The target was a fibronectin type-III domain of mouse receptor-type tyrosine-protein phosphatase delta. The site spanned several β-strands and their adjoining loops, mixing exposed hydrophobic side chains with acidic and basic ones.

Target sequence: FAKNFHVKAVMKTSVLLSWEIPENYNSAMPFKILYDDGKMVEEVDGRATQKLIVNLKPEKSYSFVLTNRGNSAGGLQHRVTAKTAPD

Starting antibody Fv: VH: EVQLLESGGGLVQPGGSLRLSCAASGFTIDDKSISWVRQAPGKGLEWVSSIGYGFGDTYYADSVKGRFTISRDNSKNTLYLQMNSLRAEDTAVYYCARADPDRDDSERGFAVWGQGTTVTVSS VL: QAVLTQPASLSASPGASASLTCTLRSGIDVGDVVIYWYQQKPGSPPQYLLRYLMDSFKQQGSGVPSRFSGSKDASANAGILLISGLQSEDEADYYCMIANRSVRVFGGGTKLTVL

A model of the two together, with the target as the first chain:
Amino acid sequence: FAKNFHVKAVMKTSVLLSWEIPENYNSAMPFKILYDDGKMVEEVDGRATQKLIVNLKPEKSYSFVLTNRGNSAGGLQHRVTAKTAPD
Amino acid sequence: EVQLLESGGGLVQPGGSLRLSCAASGFTIDDKSISWVRQAPGKGLEWVSSIGYGFGDTYYADSVKGRFTISRDNSKNTLYLQMNSLRAEDTAVYYCARADPDRDDSERGFAVWGQGTTVTVSS
Amino acid sequence: QAVLTQPASLSASPGASASLTCTLRSGIDVGDVVIYWYQQKPGSPPQYLLRYLMDSFKQQGSGVPSRFSGSKDASANAGILLISGLQSEDEADYYCMIANRSVRVFGGGTKLTVL
Repeated sequence: FAKNFHVKAVMKTSVLLSWEIPENYNSAMPFKILYDDGKMVEEVDGRATQKLIVNLKPEKSYSFVLTNRGNSAGGLQHRVTAKTAPD
Repeated sequence: EVQLLESGGGLVQPGGSLRLSCAASGFTIDDKSISWVRQAPGKGLEWVSSIGYGFGDTYYADSVKGRFTISRDNSKNTLYLQMNSLRAEDTAVYYCARADPDRDDSERGFAVWGQGTTVTVSS
Repeated sequence: QAVLTQPASLSASPGASASLTCTLRSGIDVGDVVIYWYQQKPGSPPQYLLRYLMDSFKQQGSGVPSRFSGSKDASANAGILLISGLQSEDEADYYCMIANRSVRVFGGGTKLTVL
């Protein structure tokens, strides 16, 4: 599963997230990024190592969860937080 | 080799309907985000509609909402655009375009394009 | 009010550089969006050139020469496509695009003439 999930950059209305993919991971299976208390879901290609999350509010804290199984108890997940820049 | 081939264009009167097809080869149609982009004669590019990979969420430009419907048939590996209530301003070459996923997850861009199919809406 | 504004035309000499601008309307900060660039020659579909958010988040299209590059001018709120070492085959229409979760918006395009 992905590792080193972290915030690479924060902007006024966007956040750039980054991670590493182990070589033995099945790249045909997409990841998911959950944010806004799970209300927002972004599907991510299994080969991707970065994702720009856009259309965020300025100066707001967000929690991002990278997962391979959504909210299921058996899923692997990583969590990071970021605060968007002031307007 | 990844290819997209559009078909179904033609001459139609205002208020009429057409269904465009985009046959995909070299990848599975639900594996990537696929879009329709059009270009009126002598004009620029205009995004029309997209369907997301996996979940299949659909998106439309305001100019076509309520009139056009994007869909796909995974068994035929084909994307469709159902165009109803056609207007003269819908006259254009319609391209099918696919995202090219990479390390940065570029599902919103258009890396692979078909050759286009021409729709003419005229009385 | 157009979301993206591109000059209608630009001319430059072979071997020189061309700087194509894509200006975002007020209310959209260029620093927050990926700018996508496309080239289109007459009678052909567009071709993807590159995309640019920042130096650590960019991608060159497959087979696109390194003389094509992206950048941004924050003071002008604009994306920039730089074409160095201009060649006659660079004569084409160039479009910028931005996107979010649900929409994609193209600029009006710039016709580049190489004289």

All structures and binding effects described here were computed, and none was measured. Numbering runs sequentially along each chain; binder residues are marked heavy or light, and all others belong to the target. Each step was made on the template, the best design up to that point.

## Step 1: heavy Y53V

Heavy Tyr53, in CDR-H2, lay against target Glu43 and hydrogen-bonded to the backbone from Glu43 to Asp45. The Y53V substitution was predicted to be neutral for binding and was not kept. Valine met Pro30 and bonded to Glu43 through its own backbone, perhaps offsetting the lost tyrosine contacts.

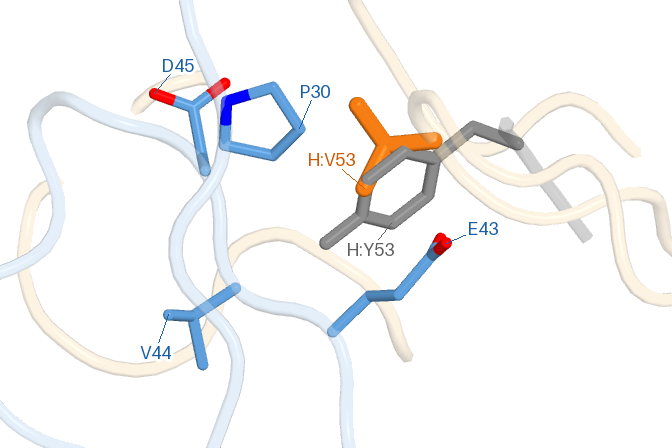
Heavy Y53V, with the old side chain gray, the new one orange, and target Pro30, Glu43, Val44 and Asp45 blue. Here and below, any dashes link polar atoms that lie close in one sampled model; the text follows the consensus of the predictions, so the two can differ.

## Step 2: light V33Y

Light Val33, in CDR-L1, had no consistent contact with the target. The complex bearing V33Y was predicted to be far tighter, and this variant became the template. Tyrosine reached target Val54, while neighboring light Asp32 settled against Ser14. The larger side chain probably bridged a gap that valine could not.

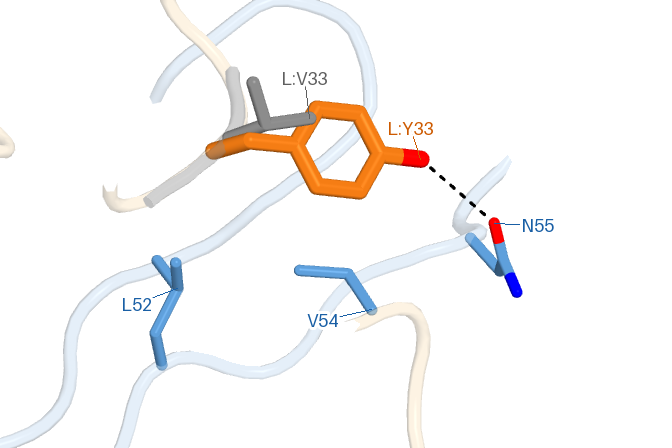
Light V33Y beside target Leu52, Val54 and Asn55.

## Step 3: heavy Y53H, light M54F

In the new template, heavy Tyr53 rested on target Asp45, and light Met54, in CDR-L2, on Ala9 and Met11. The Y53H/M54F variant was computed to bind about as tightly as the template, which stayed. Histidine added a hydrogen bond to Asp45 and contact with Pro30, while phenylalanine exchanged Met11 for Leu16, apparently for no net gain.

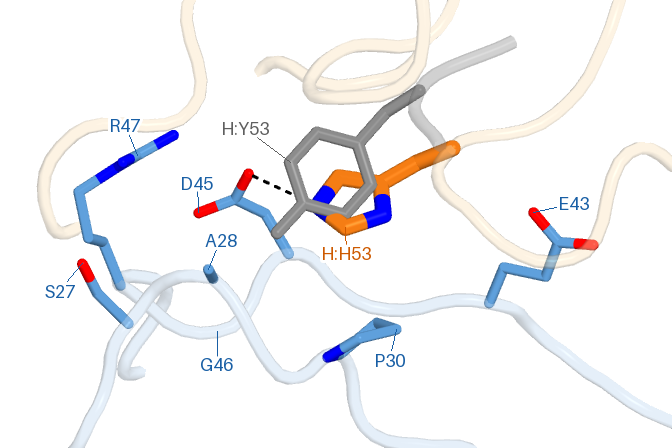
Heavy Y53H near target Pro30, Glu43 and Asp45.

## Step 4: heavy S106R

Heavy Ser106, in CDR-H3, made no lasting target contact. S106R was predicted to hurt binding greatly and was dropped. Arginine found no partner either, so the contacts did not explain the loss.

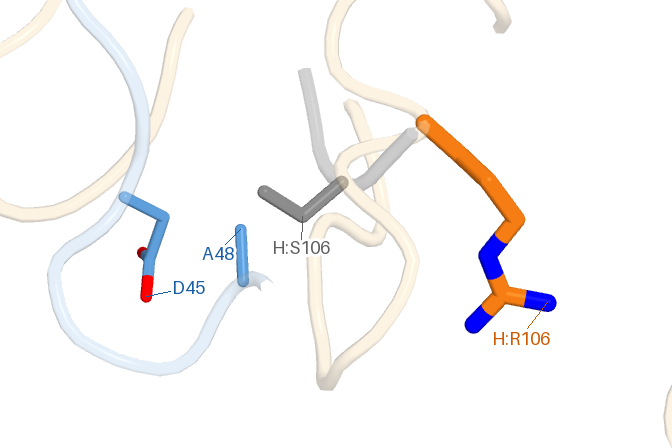
Heavy S106R with target Asp45 and Ala48.

## Step 5: light V34I, light L53I

Light Val34 grazed target Leu52, and light Leu53 sat against Met11 and Leu52. With V34I and L53I, the modelled complex was far looser, and the template stood. The variant could not be placed reliably on the target. This hydrophobic patch may be sensitive to side-chain shape, though neither substitution was tested alone.

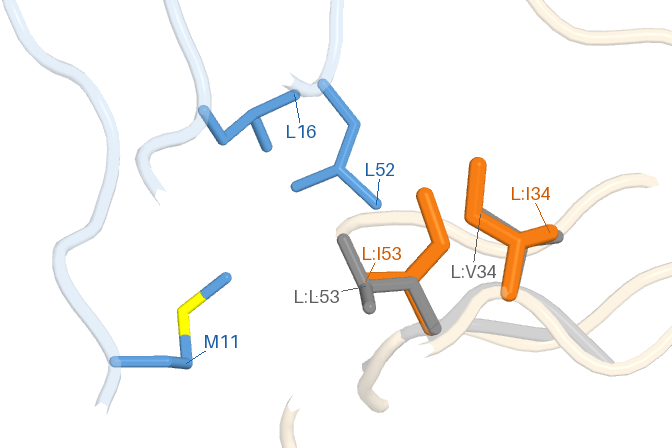
Light L53I and V34I laid onto the template's pose, with target Met11, Leu16 and Leu52.

## Step 6: light D32N

Light Asp32, in CDR-L1, hydrogen-bonded to the target backbone from Lys12 to Ser14 and to the hydroxyls of Thr13 and Ser14. The D32N variant was expected to bind less tightly and was set aside. Asparagine preserved those bonds but lost the packing against Lys12. A neutral amide probably holds this loop's hydrogen-bond donors less strongly than a carboxylate does.

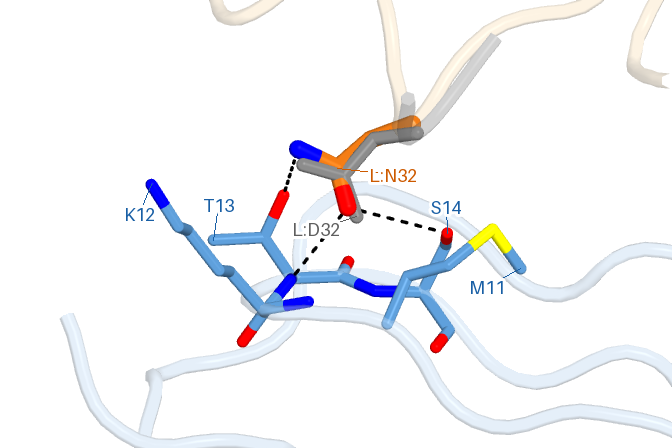
Light D32N at the target loop from Met11 to Ser14.

## Step 7: heavy D104H, heavy D105S

In CDR-H3, heavy Asp104 hydrogen-bonded to target Thr49 and Gln50, while heavy Asp105 brushed Gln50. Together, D104H and D105S were neutral for predicted binding and were not retained. The histidine bonded to both residues through its backbone, and the serine stayed peripheral. New backbone bonding may have balanced the lost salt bridge between heavy Arg108 and target Glu42.

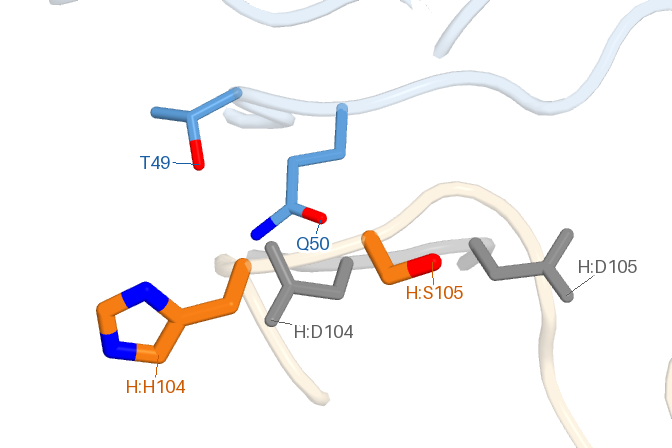
Heavy D104H and D105S beside target Thr49 and Gln50.

## Step 8: light D32N, light M54F

Light Asp32 held the target's Lys12–Ser14 loop, and light Met54 touched Ala9 and Met11. The complex carrying D32N and M54F was computed to be looser, leaving the template unchanged. Asparagine lost hold of Lys12, and phenylalanine contacted only Met11. The loss resembled that from D32N alone, suggesting that M54F mattered little.

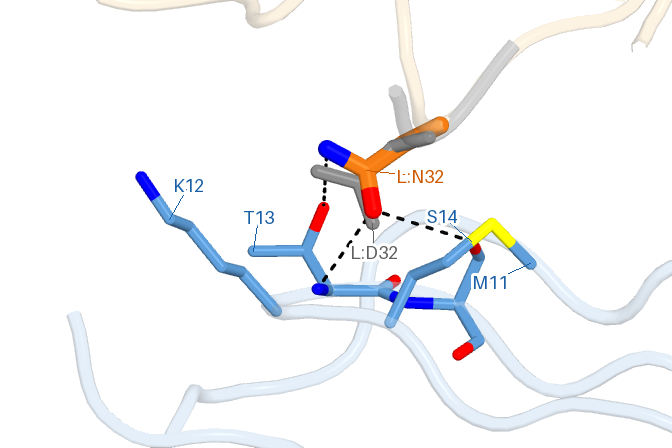
Light D32N with target Met11, Lys12, Thr13 and Ser14.

## Step 9: heavy F55L, light R101Y

Heavy Phe55 lay against target Pro30 and Glu43; light Arg101, in CDR-L3, formed a salt bridge with Glu42 and touched Asn55. The F55L/R101Y variant was predicted to bind far less tightly and was discarded. Leucine no longer reached Pro30, and tyrosine met Met40 and Glu42 without replacing the charge pair. Either loss could have been responsible.

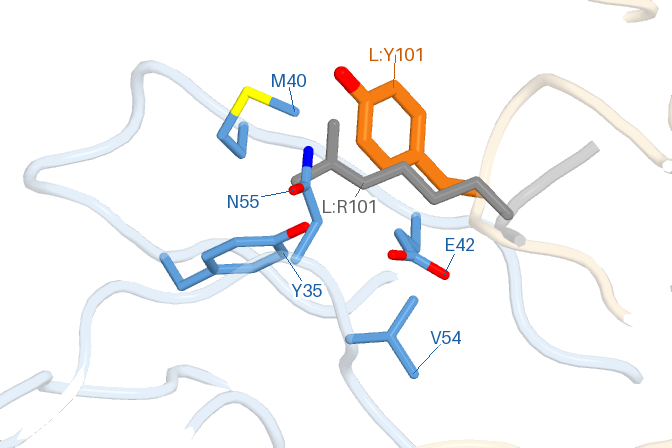
Light R101Y among target Tyr35, Met40, Glu42 and Asn55.

## Step 10: light D32Y, light F57V

Light Asp32 bonded to the target's Lys12–Ser14 loop, while light Phe57, in CDR-L2, covered Leu16 and Gln50. D32Y with F57V severely hurt predicted binding, so the template remained. No dependable arrangement of the complex emerged. Tyrosine may have crowded the loop, and valine may have left Leu16 uncovered.

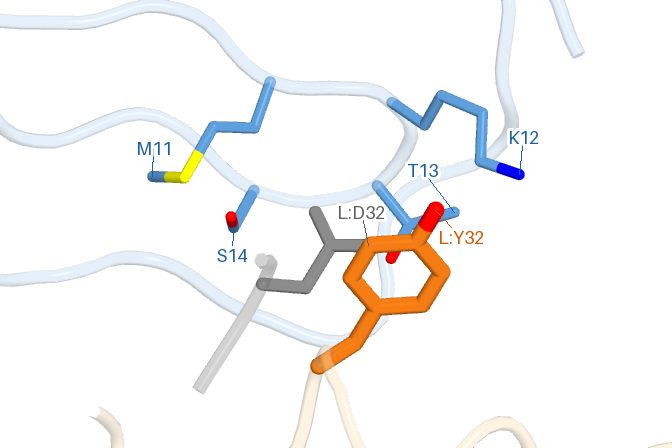
Light D32Y near target Met11 through Ser14.

## Step 11: light D29R, light Y33T

Light Asp29 formed a salt bridge with target Lys12, and light Tyr33 leaned on Val54. The complex with D29R and Y33T was modelled as far looser, and neither was kept. Arginine reached Asp87 but put positive charge beside Lys12, threonine lost Val54, and light Asp32 gave up bonds to Ser14. Repulsion and lost packing were both plausible causes.

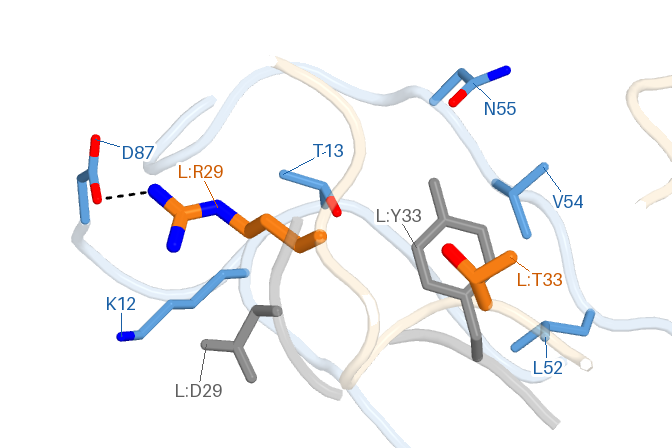
Light D29R and Y33T with target Lys12, Val54 and Asp87.

## Step 12: heavy Y53E, heavy R103L

Heavy Tyr53 contacted target Asp45, and heavy Arg103, in CDR-H3, paired backbone to backbone with Thr49. The Y53E/R103L variant was expected to bind far less tightly and was dropped. Glutamate sat near Glu43, probably repelling it, while leucine only skimmed Arg47 and Ala48. Losing the Thr49 bond, and that between heavy Asp104 and target Gln50, may also have contributed.

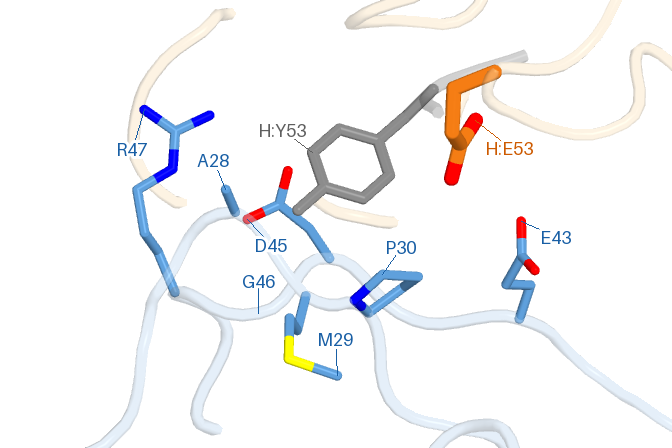
Heavy Y53E near target Pro30, Glu43 and Asp45.

## Step 13: light D32E

Light Asp32 engaged the target's Lys12–Ser14 loop through both side chain and backbone. D32E was computed to hurt binding greatly and was rejected. Glutamate kept the charge and side-chain hydrogen bonds, but its backbone no longer bonded to Ser14. Its extra methylene probably disturbed the spacing between the loops.

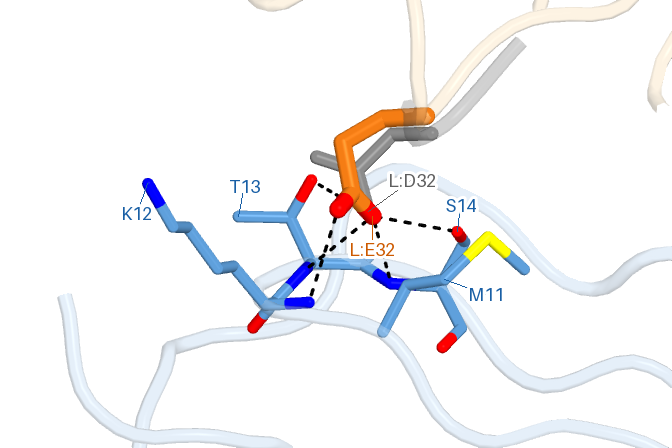
Light D32E beside target Met11 through Ser14.

## Step 14: light D32W

Light Asp32 fitted closely against target Lys12, Thr13 and Ser14. With D32W, the predicted complex was far looser, and the template stayed. The binder's placement was uncertain; a bulky indole probably could neither fit here nor replace the carboxylate's hydrogen bonds.

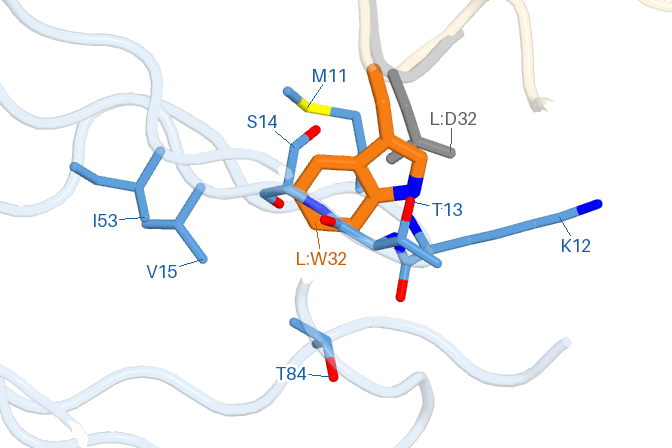
Light D32W laid onto the template's pose, with target Met11 through Val15, Ile53 and Thr84.

## Step 15: heavy Y53S, heavy R103S

Heavy Tyr53 rested on target Asp45, and heavy Arg103 bonded to the Thr49 backbone. The Y53S/R103S variant was modelled as binding less tightly and was not adopted. Heavy Ser53 only grazed Glu43, and heavy Ser103 had no stable partner. The small side chains probably gave up useful contact, though their effects could not be separated.

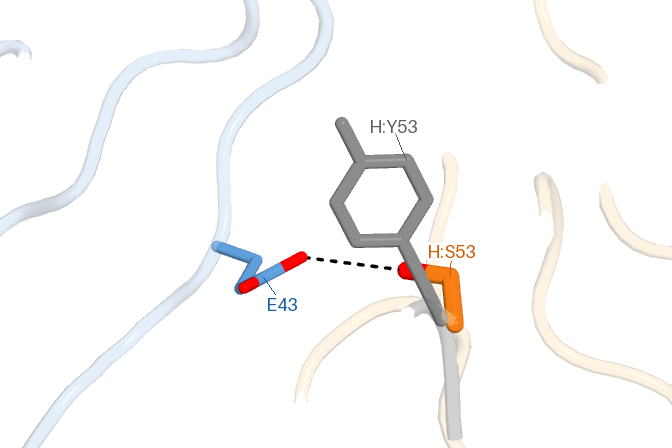
Heavy Y53S near target Glu43, with the template laid onto the variant's pose.

## Step 16: heavy D57S, heavy D105F

Heavy Asp57, in CDR-H2, sat near the like-charged target Glu43, and heavy Asp105 scarcely reached Gln50. D57S with D105F helped predicted binding, and this variant became the template. Serine removed the charge beside Glu43, and phenylalanine lay against Gln50. Heavy Glu107 gained a salt bridge to Lys51, while heavy Arg108 left both Lys51 and Glu42. Reduced repulsion and added packing may each have helped.

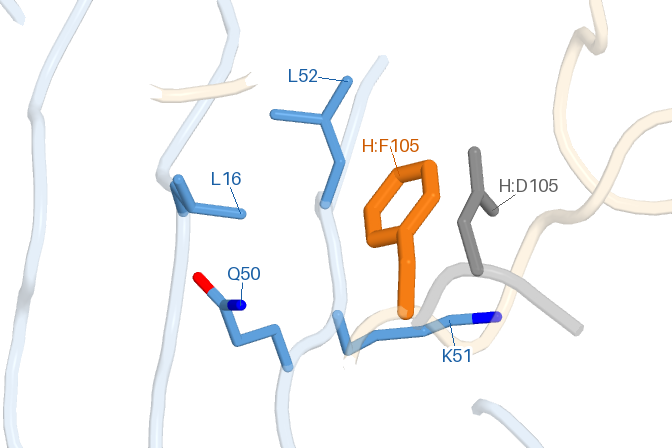
Heavy D105F with target Leu16, Gln50, Lys51 and Leu52.

## Step 17: heavy K32Y, heavy E107D

Heavy Lys32, in CDR-H1, lay near the positive target Arg47, and heavy Glu107 paired with Lys51. The complex bearing K32Y and E107D was predicted to be tighter, and both were carried forward. Tyrosine touched Arg47 only lightly, while aspartate kept the salt bridge and nestled against Lys51. Relief of repulsion, a closer fit at Lys51, or both could explain the gain.

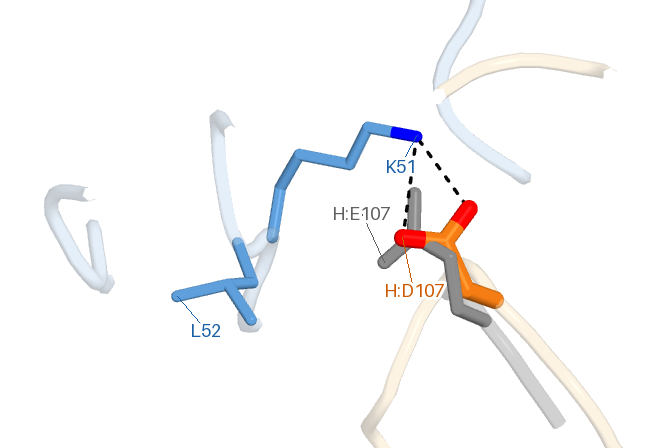
Heavy E107D beside target Lys51 and Leu52.

## The resulting design

The best design came from step 17 and combined light V33Y with heavy K32Y, D57S, D105F and E107D. Its predicted binding was far better than the start's, with a confidently modelled interface.

Final sequences: VH: EVQLLESGGGLVQPGGSLRLSCAASGFTIDDYSISWVRQAPGKGLEWVSSIGYGFGSTYYADSVKGRFTISRDNSKNTLYLQMNSLRAEDTAVYYCARADPDRDFSDRGFAVWGQGTTVTVSS VL: QAVLTQPASLSASPGASASLTCTLRSGIDVGDYVIYWYQQKPGSPPQYLLRYLMDSFKQQGSGVPSRFSGSKDASANAGILLISGLQSEDEADYYCMIANRSVRVFGGGTKLTVL

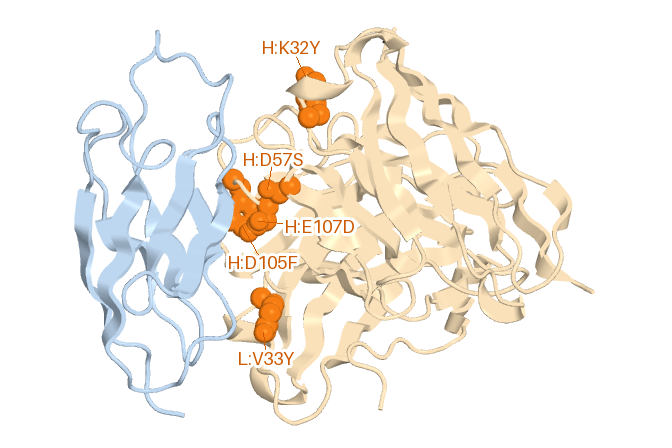
The whole final complex, with the target pale blue, the binder pale orange, and side chains that differ from the start as orange spheres.

## What the target wants

On the light chain, the predictions favored aspartate at position 32, whose short, charged side chain suited the target's Lys12–Ser14 loop, and tyrosine at 33, reaching Val54 and Asn55. Light Leu53 and Phe57 supplied hydrophobic cover for target Leu52 and Leu16, while light Asp29 and Arg101 complemented the charges of Lys12 and Glu42. These supporting positions were changed only in paired substitutions, so their individual importance remained uncertain.

On the heavy chain, the favored combination placed an aromatic ring at 105 over target Gln50–Leu52, serine at 106 and an acid at 107 facing Lys51, with the CDR-H3 backbone bonded to Gln50. Heavy Phe55 covered Pro30 and Glu43, and uncharged residues at heavy 32 and 57 faced Arg47 and Glu43. Heavy 53 tolerated valine and, in a paired substitution, histidine.

The predictions argued against neutralizing, lengthening or enlarging light Asp32, against arginine at heavy 106, and against isoleucines at light 34 and 53 together. They also suggested avoiding like charges beside target Lys12, Glu43 and Arg47.